# Substitutions in a minibinder against a Spirochaetales GIY-YIG nuclease family protein

The target was a GIY-YIG nuclease family protein from Spirochaetales.

Target sequence: MDYGISVQEKGEAVHYSIRWSPLELAERWSINAKVPAVAGVYEIYWMDDHNHLRMLSVGQTHYGGLRSEIRRLTDPELITDTKTKKTLEEQEIWFRYCPSHSPEIMADVVWYFKKTYFPENPGVEHSGRYRKIYMNESAPDKLIWVP

Starting binder sequence: SKRDLYEELAKAMVENLDFSEEIKSLNFDEMSEEELREALRKMRAEIEEQEGKPLTEDDVQVLGNNSTPEAQIDLLRAYGFDEAADELEDFFNN

A model of the two together, with the target as the first chain:
């Protein structure tokens, strides 16, 4: 298993190839057993009434690590936003991750997804190194977003 | 082939997104490249109706992320983002 982010730079552009971990149901013991305590990018999803996964959160972590951050984001007792808390309590929650030790790569990746998934609350900036960011994703579970 | 890439994209979209019965009833296996391109155009229109706004170049790139770079380039062209498709093609081929 070789999850991670590969980088190809050319001029003022970059391409990131993301190799995601498998989607896993968010259960405390599963997260503790399966998710490494390393830096990386994560995606949290909930299952809607049509059995389609919808993105709840995309982000990076490097100081706290993927294991603790995914545990925190999927535990309704640790969430103050009422709408998110209700979703975590009532719906199936799934996650996947991609290890990365580079704050700049992680920032670019999260920015890329936040522009399309959360356009009203972007909240993040890219690393500033490139004028154009391209991306392809590879995962055992193919997902196509719906904003 | 371009036809095979369009077929792969259309099937993946139907599996992951909510489309009309008209779209869901299509037999992509038996459709020509041109028919698949038209189906992708109709799928774009349904997505835009559901979202209440047009898809941007960035949205289309994300929609194609789970395919090969070749398929992603073809989707950009099929959706009329020719300059973006040319730029992405140049990135990989030059």
């Amino acid at each position: 298993m070789d999850y991670g982010i590969s980088v190809q730079e050319k001029g003022e552009a970059v391409h990131y190839s993301i190799r995601w971990s498998p989607l896993e149901l968010a259960e405390r013991w599963s997260i503790n057993a399966k998710v490494p305590a390393v830096a990386g990018v994560y995606e949290i999803y909930w299952m809607d009434d049509h059995n389609h996964l919808r993105m709840l959160s995309v982000g990076q972590t490097h100081y706290g690590g993927l294991r603790s951050e995914i545990r925190r984001l999927t535990d309704p007792e640790l969430i103050t936003d009422t709408k998110t808390k209700k979703t975590l309590e009532e719906q199936e929650i799934w996650f996947r991750y991609c290890p990365s030790h580079s704050p700049e790569i992680m920032a670019d990746v999260v920015w890329y997804f936040k522009k399309t998934y959360f356009p009203e609350n972007p909240g993040v900036e890219h690393s500033g190194r490139y004028r154009k960011i391209y991306m392809n994703e590879s995962a055992p579970d193919k997902l196509i977003w719906v904003p | 082939s371009k036809r095979d890439l369009y077929e792969e994209l259309a099937k993946a979209m139907v599996e992951n997104l909510d489309f009309s019965e008209e779209i869901k009833s299509l037999n992509f296996d038996e459709m020509s490249e041109e028919e698949l391109r038209e189906a992708l155009r109709k799928m774009r229109a349904e997505i835009e109706e559901q979202e209440g706004k047009p898809l941007t170049e960035d949205d289309v790139q994300v929609l194609g992320n789970n395919s090969t770079p070749e398929a992603q380039i073809d989707l950009l062209r099929a959706y009329g983002f020719d300059e973006a498709a040319d730029e992405l093609e140049d990135f990989f081929n030059n």

All structures and binding effects described here were predicted by computation, not measured in a laboratory.

## Step 1: E49A/D59Q

The starting design served as the first reference. Its Glu49, in helix 3, had no lasting contact with the target, while Asp59, in helix 4, rested against target Trp145. With E49A/D59Q included, the binder was predicted to underperform the reference.

Ala49 stayed out of contact, and the longer, neutral Gln59 lay against target Thr116 instead of Trp145. Binder Asp58 took over from Val62 at target Tyr112 and Thr116, and binder Asn16 lost its hydrogen bond to the backbone of target Ile144. Helix 4 may have settled less favorably, though the pair did not reveal which substitution was responsible.

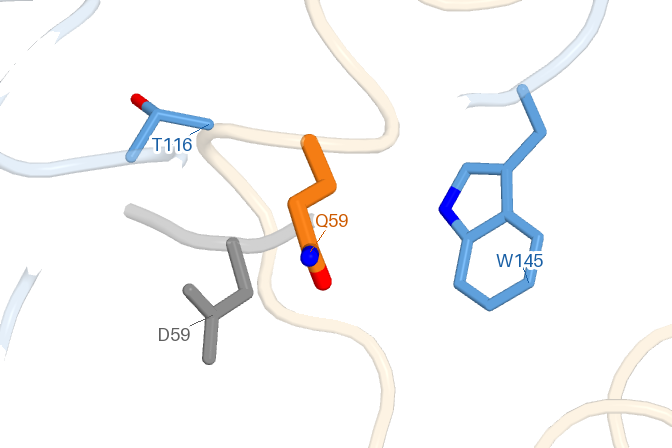
D59Q beside target Thr116 and Trp145, with the old side chain in gray, the new one in orange and target residues in blue. Only one of the repeated predictions is pictured each time, with dashes for its possible hydrogen bonds; the text goes by what most predictions agree on, which may be fewer bonds.

## Step 2: G64Q/N66V

Binder Gly64, in helix 4, only grazed target Asn136. Asn66, in the following loop, lay against target Lys142 and hydrogen-bonded to the Leu143 backbone. G64Q/N66V likely made a looser binder than the reference, according to the prediction.

Gln64 brushed target Ile144, and Val66 bonded through its backbone to target Asn136 and Glu137. Binder Asp59 left target Trp145, and binder Asn65 lost its hydrogen bond to target Tyr112. Valine cannot supply asparagine's side-chain hydrogen bonds, which may have contributed, as may the added bulk at position 64.

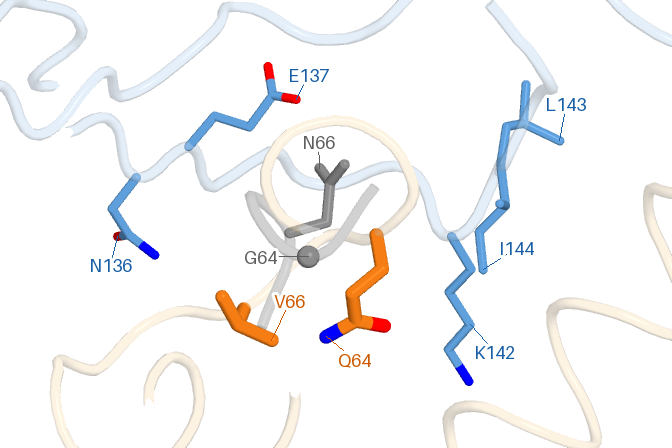
G64Q/N66V with target Asn136, Glu137, Lys142, Leu143 and Ile144.

## Step 3: D59A/S67T

Binder Asp59 leaned on target Trp145, and the backbone of loop residue Ser67 hydrogen-bonded to target Asn136. Once D59A/S67T was made, the modelled interaction was undermined.

Both contacts disappeared, along with the hydrogen bond from binder Asn16. Ala59 only just reached target Thr116, and Thr67 skimmed target Glu137. Alanine may have been too short for the tryptophan, or the branched threonine may have shifted the loop.

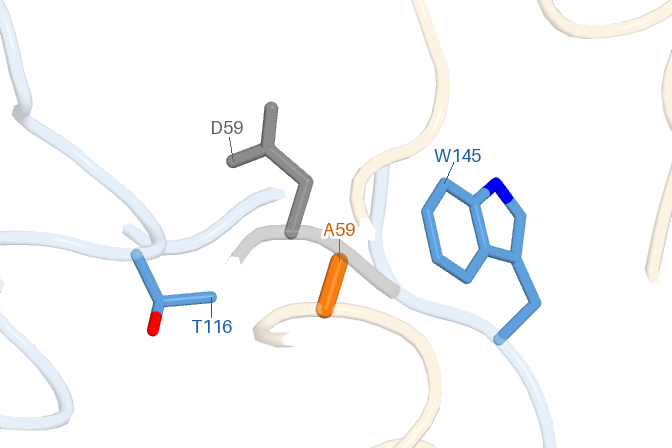
D59A with target Thr116 and Trp145.

## Step 4: F91Q

Binder Phe91, in helix 6, nestled among target Gln8, Lys10, Ala13, Val14, His15 and Tyr134, and its backbone hydrogen-bonded to Lys10. As long as it carried F91Q, the binder was expected to fall far short of the reference.

No reliable bound arrangement emerged. A flexible, polar glutamine probably could not replace the broad aromatic ring that covered these target strands.

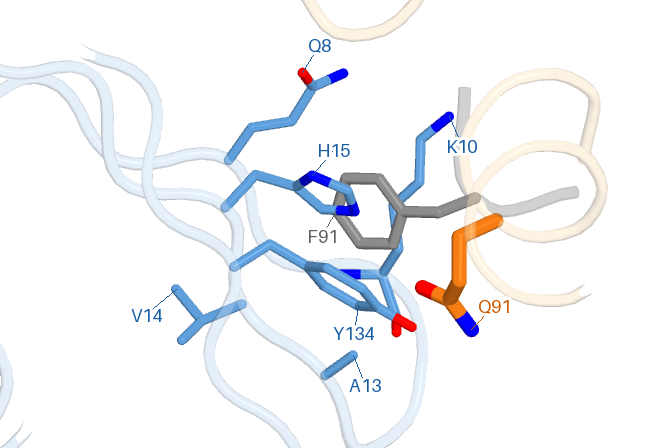
F91Q with target Gln8, Lys10, Ala13, Val14, His15 and Tyr134.

## Step 5: A12S

Binder Ala12, in helix 1, sat against target Ile144. A12S added a hydroxyl and gave a binder predicted to be looser than the reference.

Ser12 kept that contact, but binder Asn16 lost its bond to the Ile144 backbone, and binder Asn65 lost contacts with target Met135 and Asn136. The cost may have come from a small shift across the interface more than from the hydroxyl's immediate surroundings.

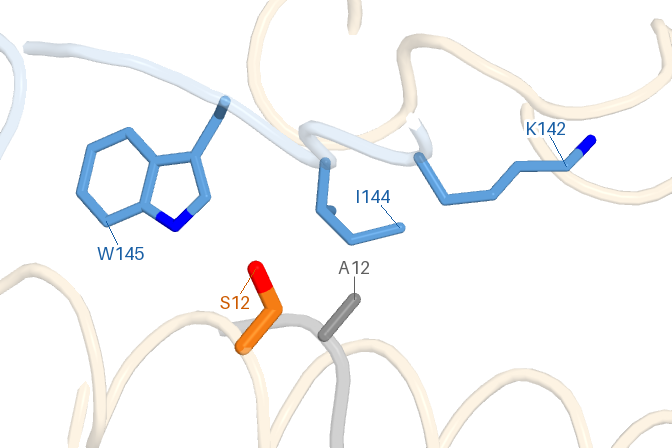
A12S with target Lys142, Ile144 and Trp145.

## Step 6: A12L/F92L

Binder Ala12 touched target Ile144, and Phe92, in helix 6, lay against target His15. With A12L/F92L in place, the computed interaction was severely undermined.

The binder could not be placed on the target with confidence. Crowding at position 12 and loss of the flat ring at position 92 were both plausible causes.

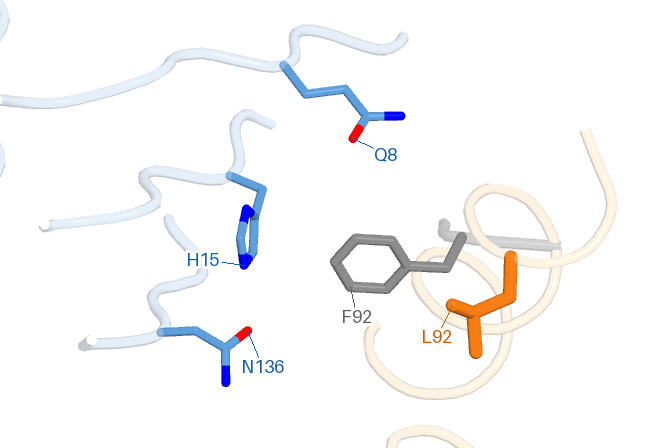
F92L, overlaid on the reference's pose, with target Gln8, His15 and Asn136.

## Step 7: D74L

Binder Asp74, in helix 5, made no persistent contact with the target. With D74L included, the design was predicted to outbind the reference, and it became the new reference.

Leu74 did not engage the target either, and the hydrogen bond from binder Asn16 to target Ile144 was lost, so the contacts did not explain the gain. Leucine favors helices more than aspartate does and may have steadied the binder's fold.

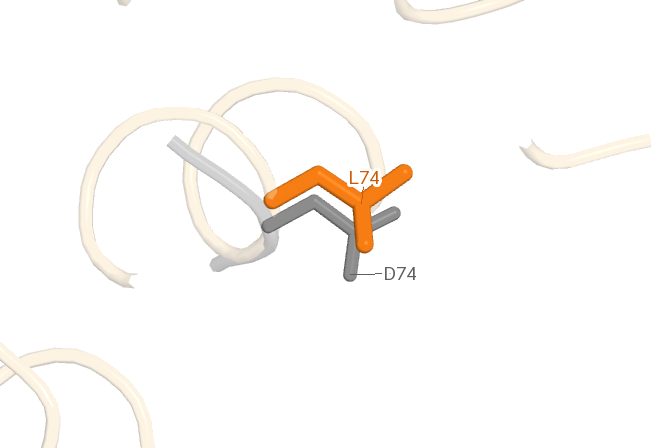
D74L, with no target residue near enough to be drawn.

## Step 8: L17M/A71G

Binder Leu17, in the loop after helix 1, contacted target Ile144 and Val146, whereas Ala71, in helix 5, had no regular target partner. L17M/A71G likely made a tighter binder in the model, and both substitutions joined D74L in the reference.

Met17 retained only the contact with target Ile144, and Gly71 made none. Binder Asp58 switched its salt bridge from target Lys115 to Lys132. Flexible methionine may have fitted the hydrophobic target loop more comfortably, but neither substitution was tested alone.

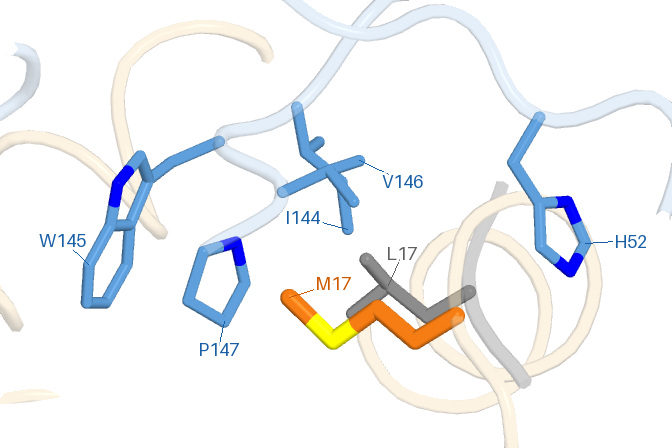
L17M with target His52, Ile144, Trp145, Val146 and Pro147.

## Step 9: P69L/E87I

Binder Pro69, in helix 5, rested on target Asn136, and Glu87, in helix 6, lightly touched target Tyr134. Once P69L/E87I was made, the predicted interaction was greatly weakened.

There was no dependable model of the complex to inspect. Removing the rigid proline may have disturbed the start of helix 5, although the branched, nonpolar Ile87 could also have been responsible.

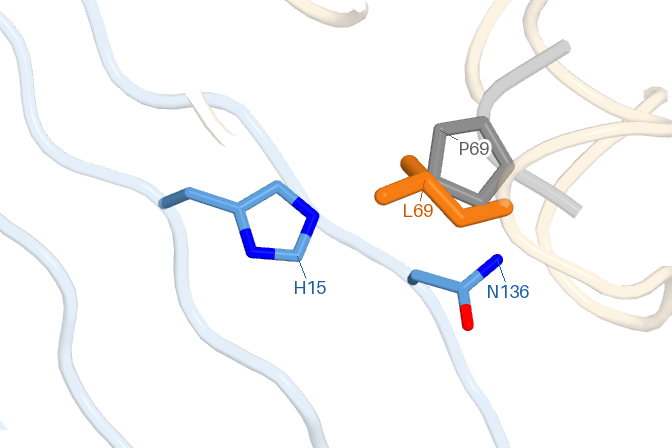
P69L with target His15 and Asn136.

## Step 10: M17F/N65L

Binder Met17 touched target Ile144. Asn65, in helix 4, lay against target Met135, hydrogen-bonded to target Tyr112 and Glu137, and made backbone bonds to Asn136 and Glu137. Carrying M17F/N65L, the binder was expected to underperform the reference by a wide margin.

Leu65 occupied the same site and reached target Phe113, but of the hydrogen bonds it kept only the backbone link to Glu137. Phe17 moved to target Val146, and binder Asp18 lost its bond to target His52. Extra nonpolar contact apparently did not repay the lost polar bonds, though the two substitutions could not be judged separately.

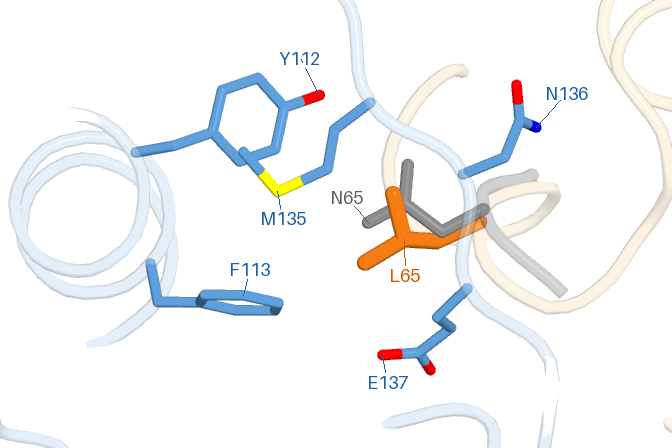
N65L with target Tyr112, Phe113, Met135, Asn136 and Glu137.

## Step 11: D59Q

Binder Asp59, still against target Trp145, was now replaced on its own. D59Q was computed to make a looser binder than the reference.

As in step 1, Gln59 traded target Trp145 for Thr116. Binder Asp58 returned its salt bridge from target Lys132 to Lys115, and binder Asp18 gained one with target Arg54. The repeated result suggested that the short aspartate suited the position beside Trp145 better.

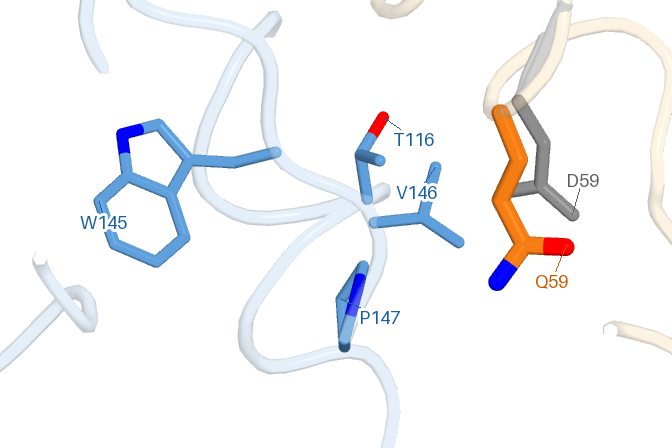
D59Q with target Thr116, Trp145, Val146 and Pro147.

## Step 12: D58N/Q72N

Binder Asp58, in helix 4, lay along target Lys115 and formed a salt bridge with Lys132. Gln72, in helix 5, hydrogen-bonded to target Asn136 and the Met135 backbone. After D58N/Q72N, the modelled interaction was sharply undermined.

Asn58 hydrogen-bonded to target Lys115 and Thr116 but had no charge for a salt bridge, and the shorter Asn72 scarcely reached its former partners. Binder Asp59 also left target Trp145. Lost charge, lost reach or both could have accounted for the decline.

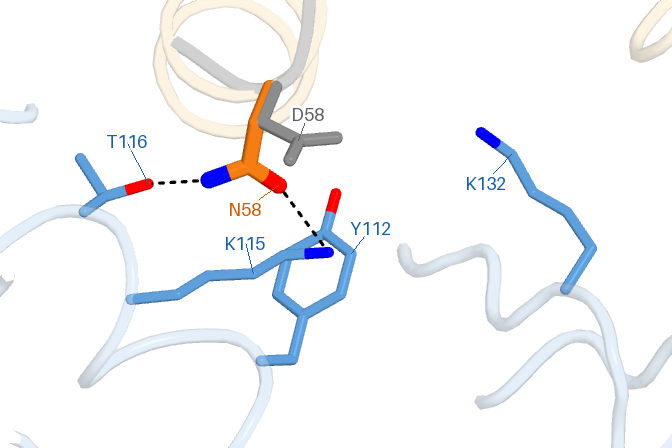
D58N with target Tyr112, Lys115, Thr116 and Lys132.

## Step 13: A12S

In the current reference, binder Ala12 only grazed target Ile144. With A12S included, the binder was predicted to track the reference closely, and the substitution was not kept.

Ser12 settled against Ile144 without changing other contacts. Unlike in step 5, binder Asn65 held its partners, suggesting that the cost of serine depended on the rest of the design.

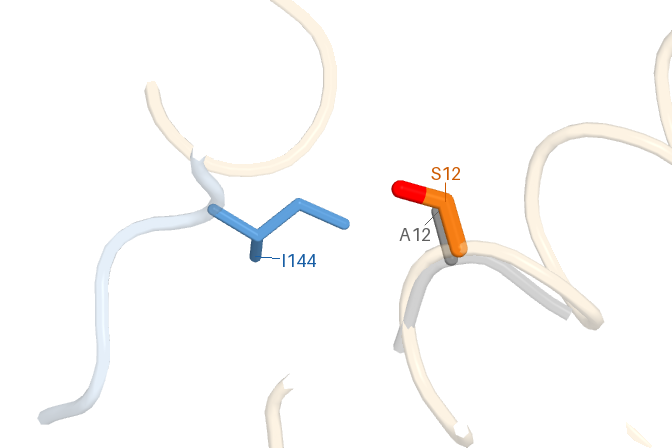
A12S with target Ile144.

## Step 14: E51K/F81E

Binder Glu51, in helix 3, rested against target Pro147, while loop residue Phe81 had no stable target contact. E51K/F81E likely gave a tighter binder by prediction, and the pair was carried into the reference.

Lys51 only brushed target Trp145, Glu81 stayed off the interface, and binder Asp58 lost its salt bridge to target Lys132. These contacts did not account for the improvement, which may have arisen from altered charge distribution within the binder.

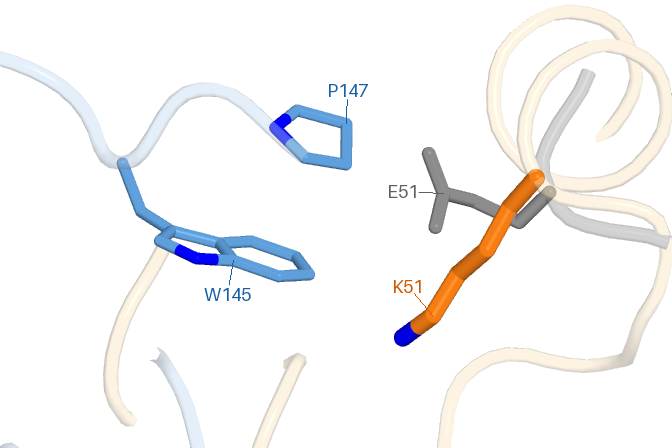
E51K with target Trp145 and Pro147.

## Step 15: F92R/N94G

Binder Phe92 leaned on target His15, and the backbone of the terminal Asn94 hydrogen-bonded to target Lys10. Once F92R/N94G was made, the computed interaction was much weaker.

Neither new residue held a target contact, and binder Pro69 came away from target Asn136. Together with step 6, this suggested a preference for an aromatic ring at position 92, although Phe92 was never replaced alone.

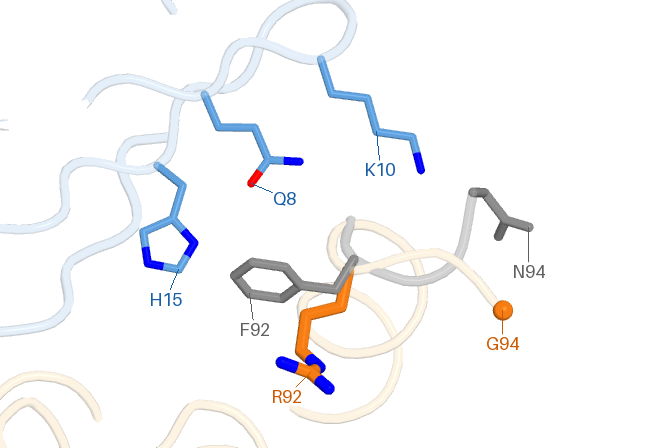
F92R/N94G with target Gln8, Lys10 and His15.

## Step 16: A12L/E57F

Binder Ala12 made glancing contact with target Ile144, and Glu57, in helix 4, formed a salt bridge with target Lys132. As long as A12L/E57F was included, the binder was predicted to trail far behind the reference.

Leu12 pressed against target Lys142 and Ile144, Phe57 hardly met target Lys132, and binder Asn65 lost contact with target Met135. The missing salt bridge was a plausible cause, but so was the bulk of Leu12, which was also present in step 6.

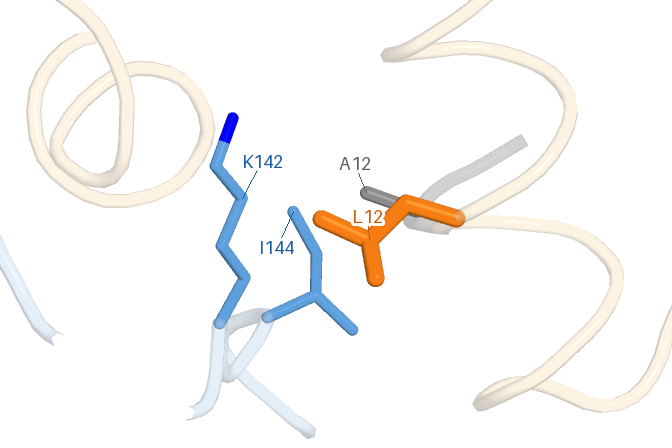
A12L with target Lys142 and Ile144.

## Step 17: D59N

Binder Asp59 lay against target Trp145, and D59N removed its charge while nearly preserving its shape. The result was predicted to be a far looser binder than the reference.

No trustworthy bound pose was obtained. Every neutral replacement of Asp59 had fared worse, alone or paired, so the negative charge probably mattered. Why asparagine cost more than glutamine remained unexplained.

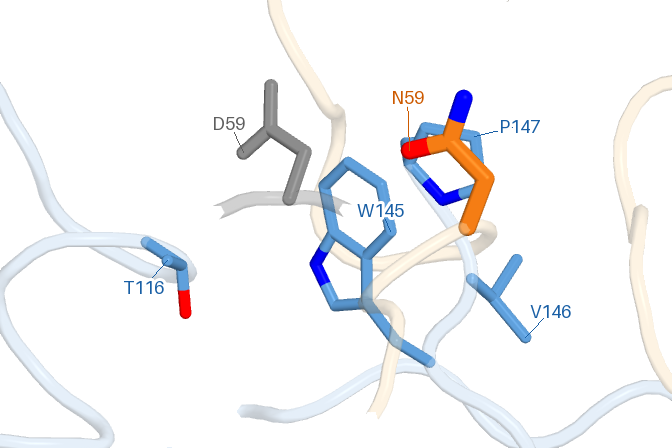
D59N, overlaid on the reference's pose, with target Thr116, Trp145, Val146 and Pro147.

## Final design: L17M/E51K/A71G/D74L/F81E

The best design was the reference from step 14, which was predicted to bind far better than the starting design and had a confidently modelled interface.

Final binder sequence: SKRDLYEELAKAMVENMDFSEEIKSLNFDEMSEEELREALRKMRAEIEEQKGKPLTEDDVQVLGNNSTPEGQILLLRAYGEDEAADELEDFFNN

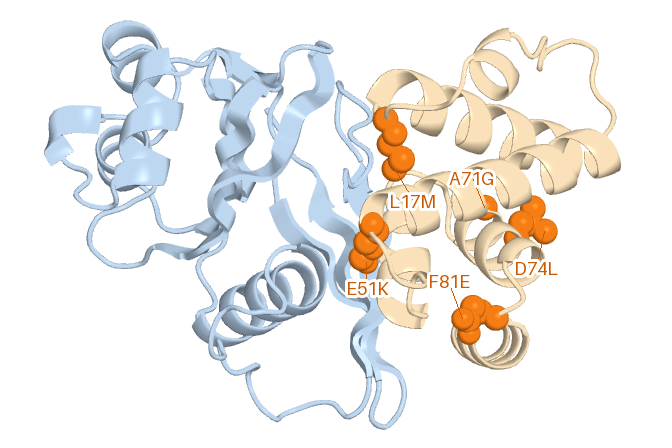
The whole final complex, with the target in pale blue, the binder in pale orange and side chains that differ from the start as orange spheres.

## What the predictions favored

The predictions favored aromatic side chains on binder helix 6, with Phe91 covering the target strands around Lys10, His15 and Tyr134 and, less certainly, Phe92 beside His15. On helix 4 they favored acidic residues: Asp59 beside target Trp145 and, judging from paired substitutions, Glu57 and Asp58 facing target Lys132 and Lys115.

Along the target strand from Met135 to Glu137, the favored designs kept polar side chains of suitable reach, binder Asn65 and Gln72, supported by the Ser67 backbone and Pro69. Binder Met17, Ile47, Leu55 and Leu63 gave the target loop from Ile144 to Pro147 a nonpolar partner, while Asn66 bonded to the target Leu143 backbone.

The clearest things to avoid were a polar replacement for binder Phe91 and a neutral one for Asp59. Paired substitutions also argued against bulk at position 12, leucine at 65 or 69, and a shorter side chain at 72. The predicted gains came from keeping those central residues and making substitutions at the edge of the interface or away from it.